Tuning a minibinder against an integron gene cassette protein

The target was a bacterial integron gene cassette protein, or possibly one domain of it: MALRKRGQWWYGDSQADIRAEVARYSQLAGYLAEHFADAACPCGGRVFALLLDDEVGVASRVCAACDAEAHPIGDSSEYADEAEEEECACPCGEEAFEITVGVSLYPGSEDVRWLYLGCRCPKCGLTAVYGDWKNEFIGYRELLARV

The starting design was this 66-residue minibinder: RGESALEYLELIFPGFGRAMKFLRKVFPGWERYLDNPEFQRILRLYLRNEISGREFIRRLQELAAQ

Predicted complex (target, then binder):
């Protein structure tokens, strides 16, 4: 893993470095992420526009390669009627990301306690958690299998 | 009224709006339990992320069966 700090921000060399950033962030947040999945489009694309409403806790990914319909992450479809998702952009101007979802579980349980949306800019390498929230309905195995 | 009650509930139970979104979907009639001390205890555990939504539902179902 090659996560490097420059000023106040963290930079990764590849998608694998997102897990390191999510782990770092989640330890500070108090709900350590211990299970991860990288987002991948059925077409093979690995870079996505991210639509986000972090106040409601809703996110969707849109494959940059094939323009498939937006794909909800976690419980997002359960709250779609309350969300106003907005496109995200890296400070460098790039609008598409490699995405890795991390989750923490309740002790002794398969229920998700907290979801972390980790993203790496493929252009400049900026790696950060773009949103994190309490996930309610989907169990962690199904959540991660569908990322 | 509705807005004033929600503002008051949010003051007493920080994060109540989030719980209300969940309760509306999974436990219709939750409003009649707002003054119930057991409901309030369970609600605080949920809002503090000490129990999952699944466990919240389970405990509320037990409460309603009493």
């Amino acid at each position: 893993m090659a996560l490097r700090k420059r000023g106040q921000w963290w930079y990764g060399d590849s998608q694998a470095d997102i897990r390191a950033e999510v782990a770092r962030y989640s330890q500070l947040a108090g709900y350590l992420a211990e299970h991860f999945a990288d987002a991948a489009c059925p077409c093979g694309g690995r870079v996505f526009a991210l639509l986000l409403d972090d106040e409601v806790g809703v996110a969707s990914r849109v494959c940059a390669a094939c323009d498939a319909e937006a794909h909800p992450i976690g419980d997002s479809s359960e709250y779609a009627d309350e969300a106003e998702e907005e496109e995200c952009a890296c400070p460098c101007g790039e609008e598409a990301f490699e995405i890795t979802v991390g989750v923490s579980l309740y002790p002794g349980s398969e229920d998700v306690r907290w979801l972390y949306l980790g993203c790496r800019c493929p252009k400049c390498g900026l790696t950060a958690v773009y949103g994190d929230w309490k996930n309610e309905f989907i169990g962690y195995r199904e959540l991660l299998a569908r990322v | 009224r509705g807005e004033s009650a929600l503002e008051y509930l949010e003051l007493i139970f920080p994060g109540f709006g989030r719980a209300m979104k969940f309760l509306r979907k999974v436990f219709p009639g939750w409003e009649r339990y707002l003054d119930n001390p057991e409901f309030q205890r369970i609600l605080r555990l949920y809002l503090r992320n000490e129990i999952s939504g699944r466990e919240f539902i389970r405990r509320l179902q037990e409460l309603a069966a009493q």

The binder's second helix lay against a helical stretch of the target. Binder K21 rested on target Y79 and E82, R24 formed a salt bridge with E82, and K25 hydrogen-bonded to the E78 backbone, while F22 met target E136 and F137. From the third helix, Y46 hydrogen-bonded to target K134 and E136. In the following loop, N49 engaged target Y31, R113, W114 and K134, and S52 engaged Y106 and D111. R54, on the fourth helix, also paired with target D111.

All structures and binding changes here were computed, not measured. Mutations always refer to the binder.

1. Relative to the running best, still the starting design, K21R, N49R and R54E together were predicted to bind far worse. The variant had no reliable pose. R54E put an acid opposite target D111, and N49R put a long cation near target R113 and K134. Either could have been repulsive, but their effects could not be separated.

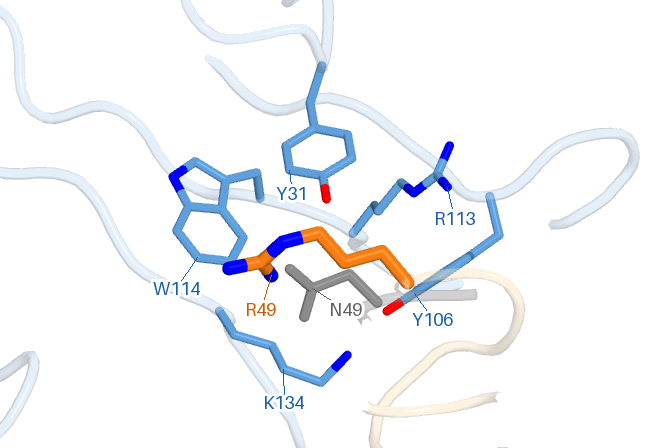
N49R laid onto the earlier pose near target Y31, R113 and K134, with the old side chain gray, the new one orange and target residues blue. Here and below, any dashes link polar atoms that lie close in one sampled model; the text follows the consensus of the predictions, so the two can differ.

2. With R48E, the binder likely ranked alongside the running best. Either side chain only grazed target Y31, which may explain why reversing the charge mattered so little. Binder K25 lost contact with target F137, and the mutation was not kept.

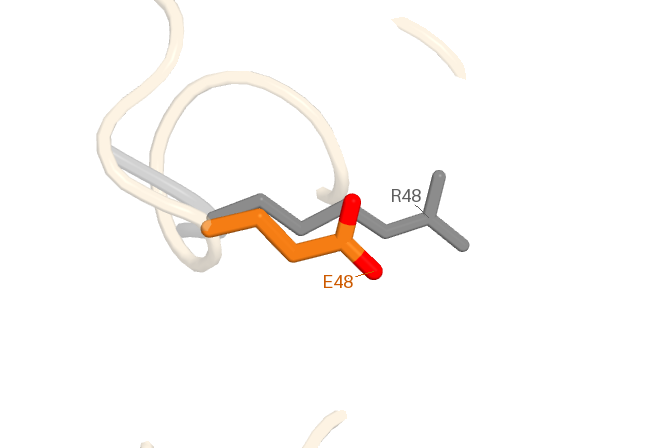
R48E, with no target residue close enough to draw.

3. Combining K21V, N49W and E50Y was predicted to disfavor binding. No dependable pose emerged. E50 had only brushed target Y106 and R113, whereas N49 had made hydrogen bonds that tryptophan would struggle to reproduce. That made N49W a suspect, though not a proven cause.

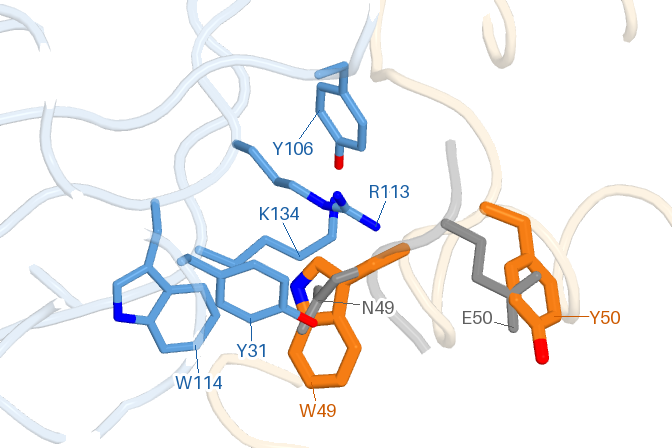
N49W and E50Y near target Y31, Y106, R113 and K134.

4. Swapping in N49Y alone gave a weaker predicted binder. The model could not place it with confidence. Asparagine's compact amide had hydrogen-bonded to target Y31 and K134, and an aromatic ring presumably fitted that polar site less well.

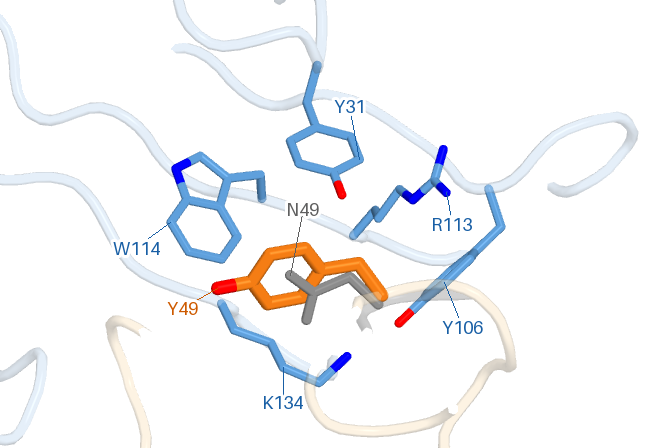
N49Y among target Y31, Y106, R113, W114 and K134.

5. Versus the running best, the K21Y, Y46L and E50R variant was modelled as the weaker binder. Its pose was uncertain. Leucine lacked the hydroxyl with which Y46 could bond to target E136, and R50 added positive charge near target R113, but no single mutation could be blamed.

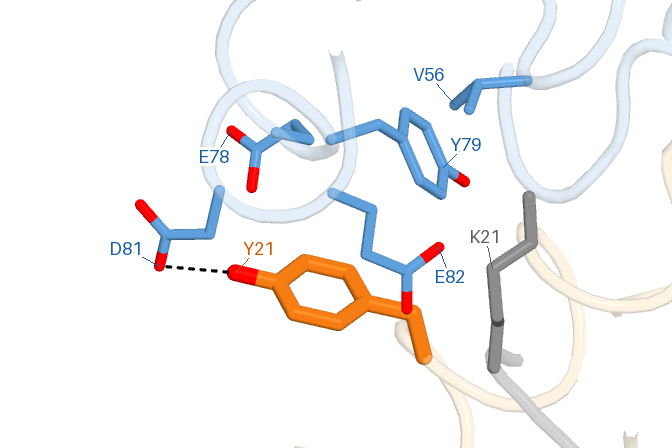
K21Y beside target V56, Y79 and E82.

6. With K21E, Y46R and E50Y adopted, the target was expected to be held far more weakly. Again no convincing pose was found. Plausible costs included an acid facing target E82 and a cation replacing the ring that had lain against target K134.

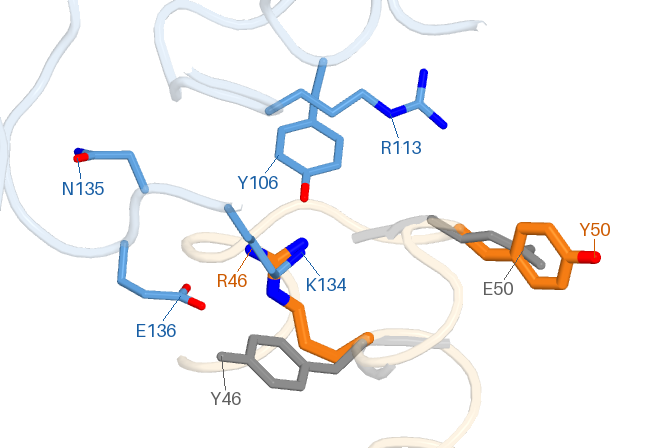
Y46R and E50Y laid onto the earlier pose near target Y106, R113, K134 and E136.

7. Relative to the running best, S52K was predicted to bind far worse. Serine had sat against target Y106 and hydrogen-bonded to D111. Lysine might have seemed a natural partner for that acid, yet the variant had no trustworthy pose. It may have been too long, or too close to target R113 and K134.

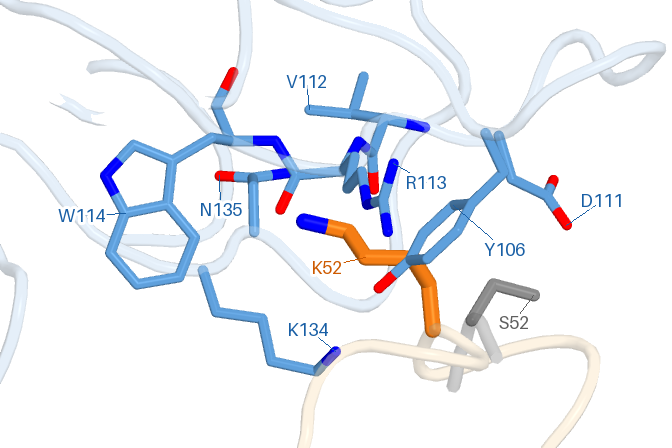
S52K laid onto the earlier pose near target Y106, D111, R113 and K134.

8. With K21I, the binder likely ranked far above the running best. Isoleucine met the same target residues, Y79 and E82, but its branched hydrocarbon probably suited the tyrosine ring better than a flexible lysine did. Binder R18 gained a salt bridge with target D75 and a hydrogen bond to the G57 backbone, and A19 settled against target K134. F22 and K25 lost touch with target F137, and I51 lost its backbone bond to Y106, suggesting that the binder had shifted a little. This became the running best.

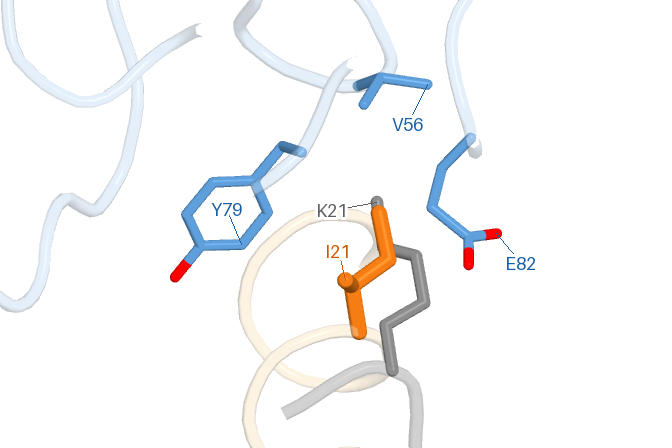
K21I beside target V56, Y79 and E82.

9. R54N was predicted to strongly disfavor binding. Arginine had formed a salt bridge with target D111 and leaned on I138. Short, neutral asparagine could not supply that charge pairing, and the pose became uncertain, so this version of the binder appeared to depend on it.

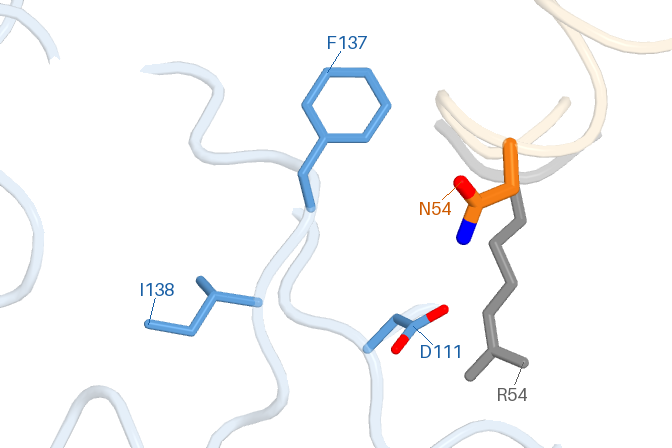
R54N near target D111, F137 and I138.

10. Swapping in P14S, R48G and I51V left predicted binding about the same. Position 14 lost its packing on target W114, position 48 lost its backbone bond to Y31, and position 51 still only skimmed Y106. These contacts seemed peripheral, and the mutations were not kept.

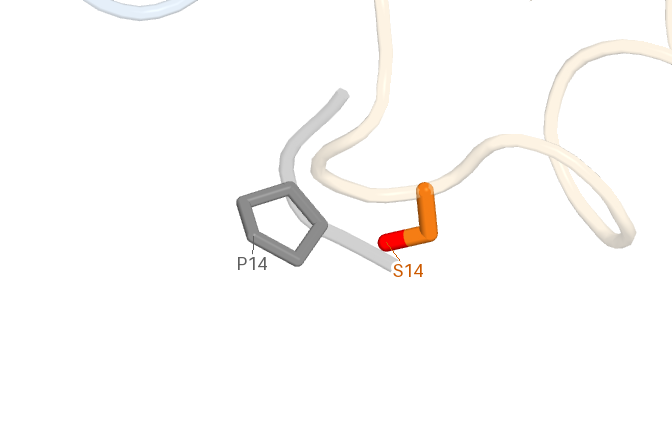
P14S, with the old binder laid onto the new pose and no target residue close enough to draw.

11. Versus the running best, the A19S variant was computed to be the weaker binder. Alanine had nestled against target K134, while serine hardly reached it. A methyl group likely suited the lysine's hydrocarbon stem better than a hydroxyl did.

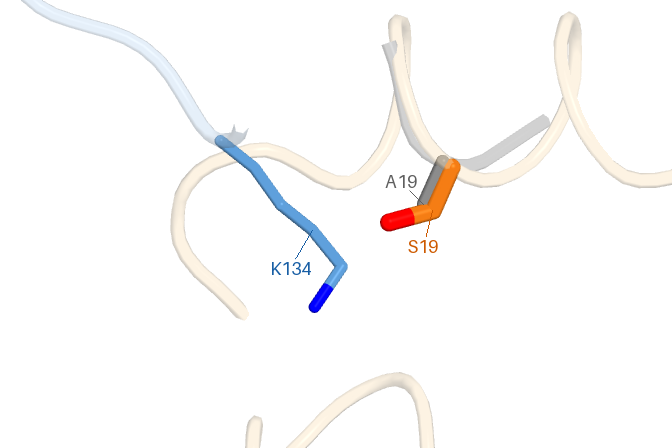
A19S beside target K134.

12. With F22L adopted, the target was expected to be held far more weakly. Position 22 moved from target E136 to F137. Binder N49 and I51 gained hydrogen bonds to target Y106, but R18 lost its links to G57 and D75, and A19 left K134. The phenyl ring may have been holding the second helix in position.

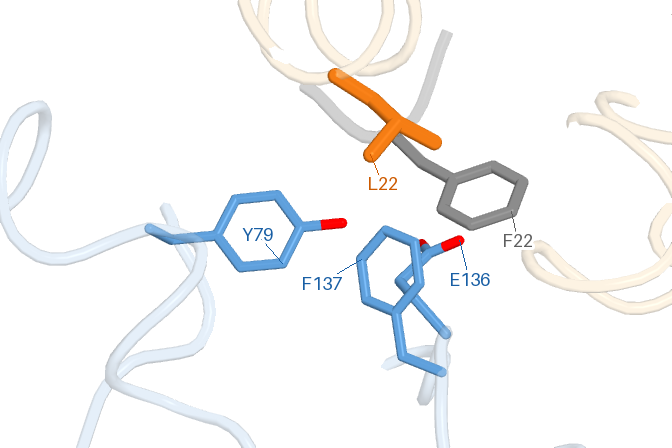
F22L near target Y79, E136 and F137.

13. Relative to the running best, K25A was predicted to bind worse. Lysine had lain along target Y79 and hydrogen-bonded to the E78 backbone, and alanine was too short to do either. The salt bridge from binder R24 to target E82 also disappeared.

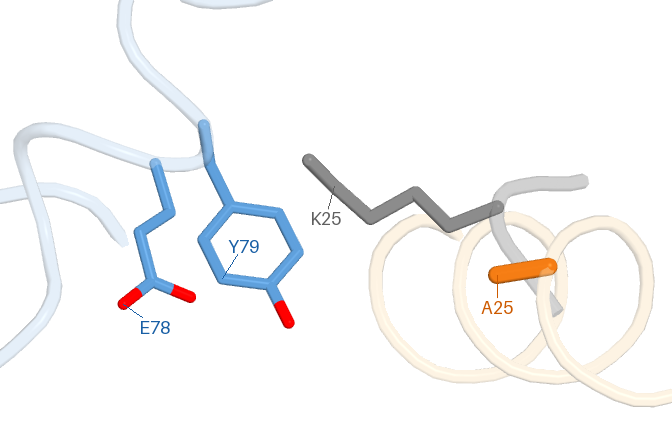
K25A near target E78 and Y79.

14. With I21Y, the binder likely ranked far below the running best. Tyrosine kept target Y79 and E82 and even reached V56, but binder K25 lost its hold on E78 and Y79. The larger ring apparently made its extra contact at a neighbor's expense.

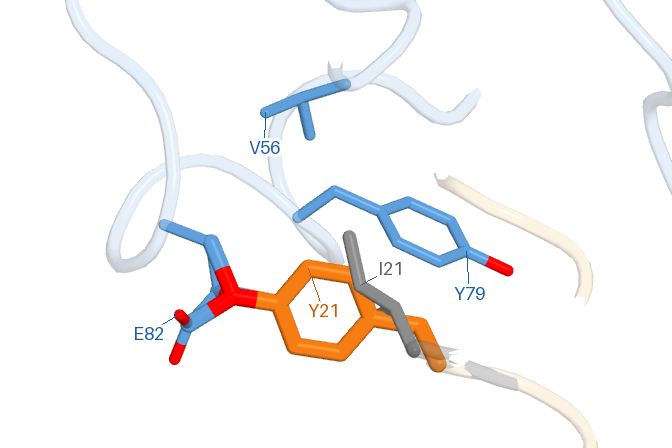
I21Y beside target V56, Y79 and E82.

15. F22Y was predicted to strongly disfavor binding. Tyrosine retained target E136 and added F137, while binder K25 came off target Y79. Those changes hardly explained so large a drop. Since leucine had also fared badly, the site may have required phenylalanine's particular shape and nonpolar edge.

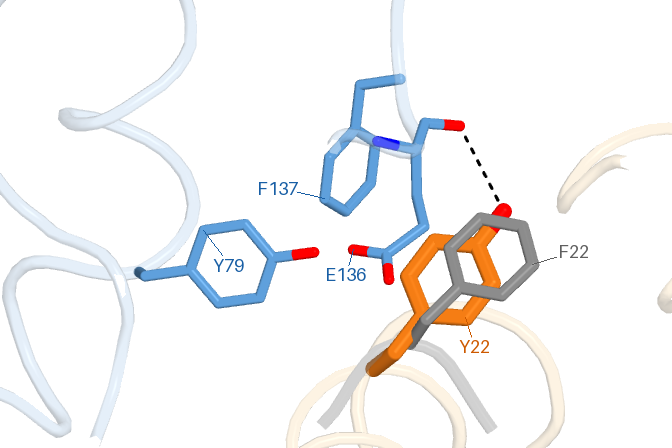
F22Y near target Y79, E136 and F137.

16. Swapping in F16Q, G17E and S52D gave a stronger predicted binder. Positions 16 and 17 had lacked steady contacts, but Q16 now brushed target W114 and K134, and E17 rested on V56. Replacing glycine may also have steadied the helix. D52 stayed against target Y106 despite the like charge of D111 nearby. Binder N49 gained packing on Y106, while R18 lost a hydrogen bond to the V56 backbone. No mutation could be credited alone, and all three entered the new running best.

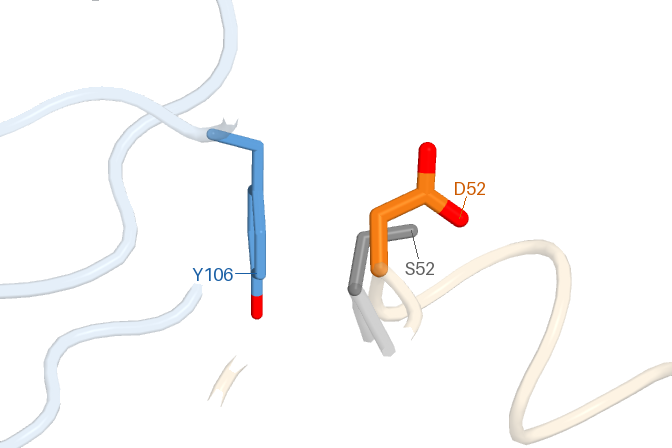
S52D beside target Y106.

17. Versus the running best, the A19E, D52E and G53K variant was modelled as much the weaker binder. It had no reliable pose. Every mutation added bulk, at position 19 against target K134, at 52 against Y106, and at 53 near Y106 and E136. Crowding was a reasonable guess, though its source was unresolved.

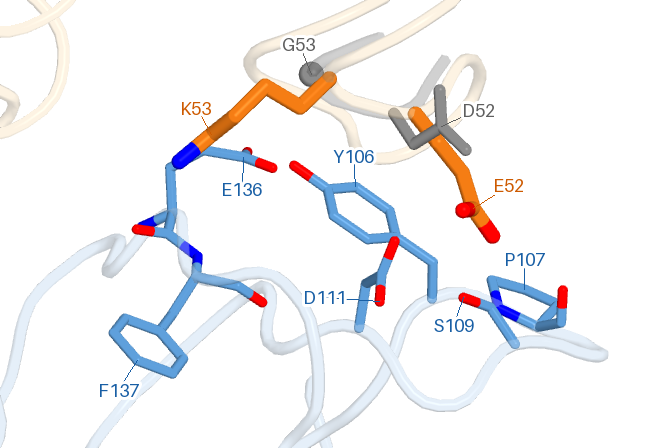
G53K and D52E laid onto the earlier pose near target Y106, D111 and E136.

18. With R54N adopted on this newer background, the target was expected to be held about equally tightly. Asparagine lost the salt bridge to target D111 and only grazed D111 and I138. The same mutation had been very costly in variant 9, so the changes at 16, 17 and 52 may have reduced reliance on that bridge, although the contacts did not show how. R54 was retained.

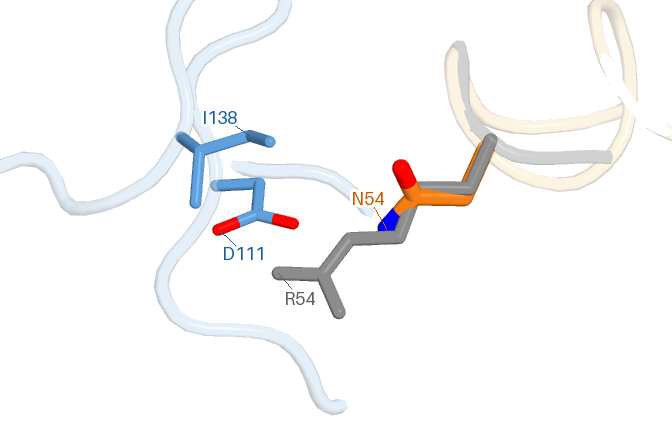
R54N near target D111 and I138.

19. Relative to the running best, G2F was predicted to bind about the same. Neither residue made steady contact with the target from the first helix, so the added ring had no evident partner. It was not kept.

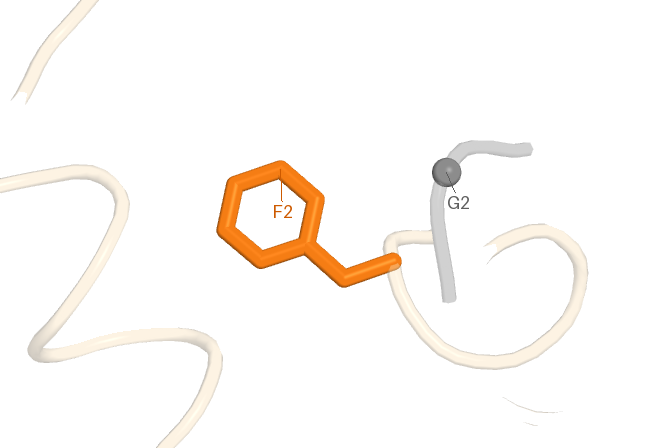
G2F, with the old binder laid onto the new pose and no target residue close enough to draw.

The best design overall was variant 16, carrying F16Q, G17E, K21I and S52D. It had a confidently modelled interface and was predicted to bind far better than the start: RGESALEYLELIFPGQERAMIFLRKVFPGWERYLDNPEFQRILRLYLRNEIDGREFIRRLQELAAQ

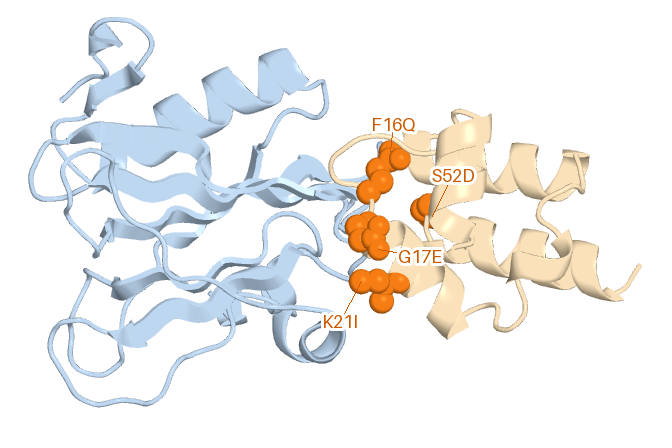
The final complex, with the target pale blue, the binder pale orange and side chains that differ from the start as orange spheres.

For this target, the predictions favored a closely fitted second helix. It wanted isoleucine at 21 against target Y79, phenylalanine at 22 against E136, alanine at 19 against K134, and a long lysine at 25 reaching E78 and Y79. Binder R18 and R24 paired with target D75 and E82, and Y46 bonded to K134 and E136, though none of these was mutated alone.

Further along, the predictions favored compact polar residues, with asparagine at 49 and serine or aspartate at 52. Aspartate was supported only in combination with Q16 and E17. Arginine at 54, opposite target D111, was the safer choice, although its value depended on the background. Positions 2, 14, 48 and 51 tolerated the changes tried. The substitutions the predictions argued against most directly were tyrosine at 21, 22 or 49, leucine at 22, serine at 19, alanine at 25 and lysine at 52.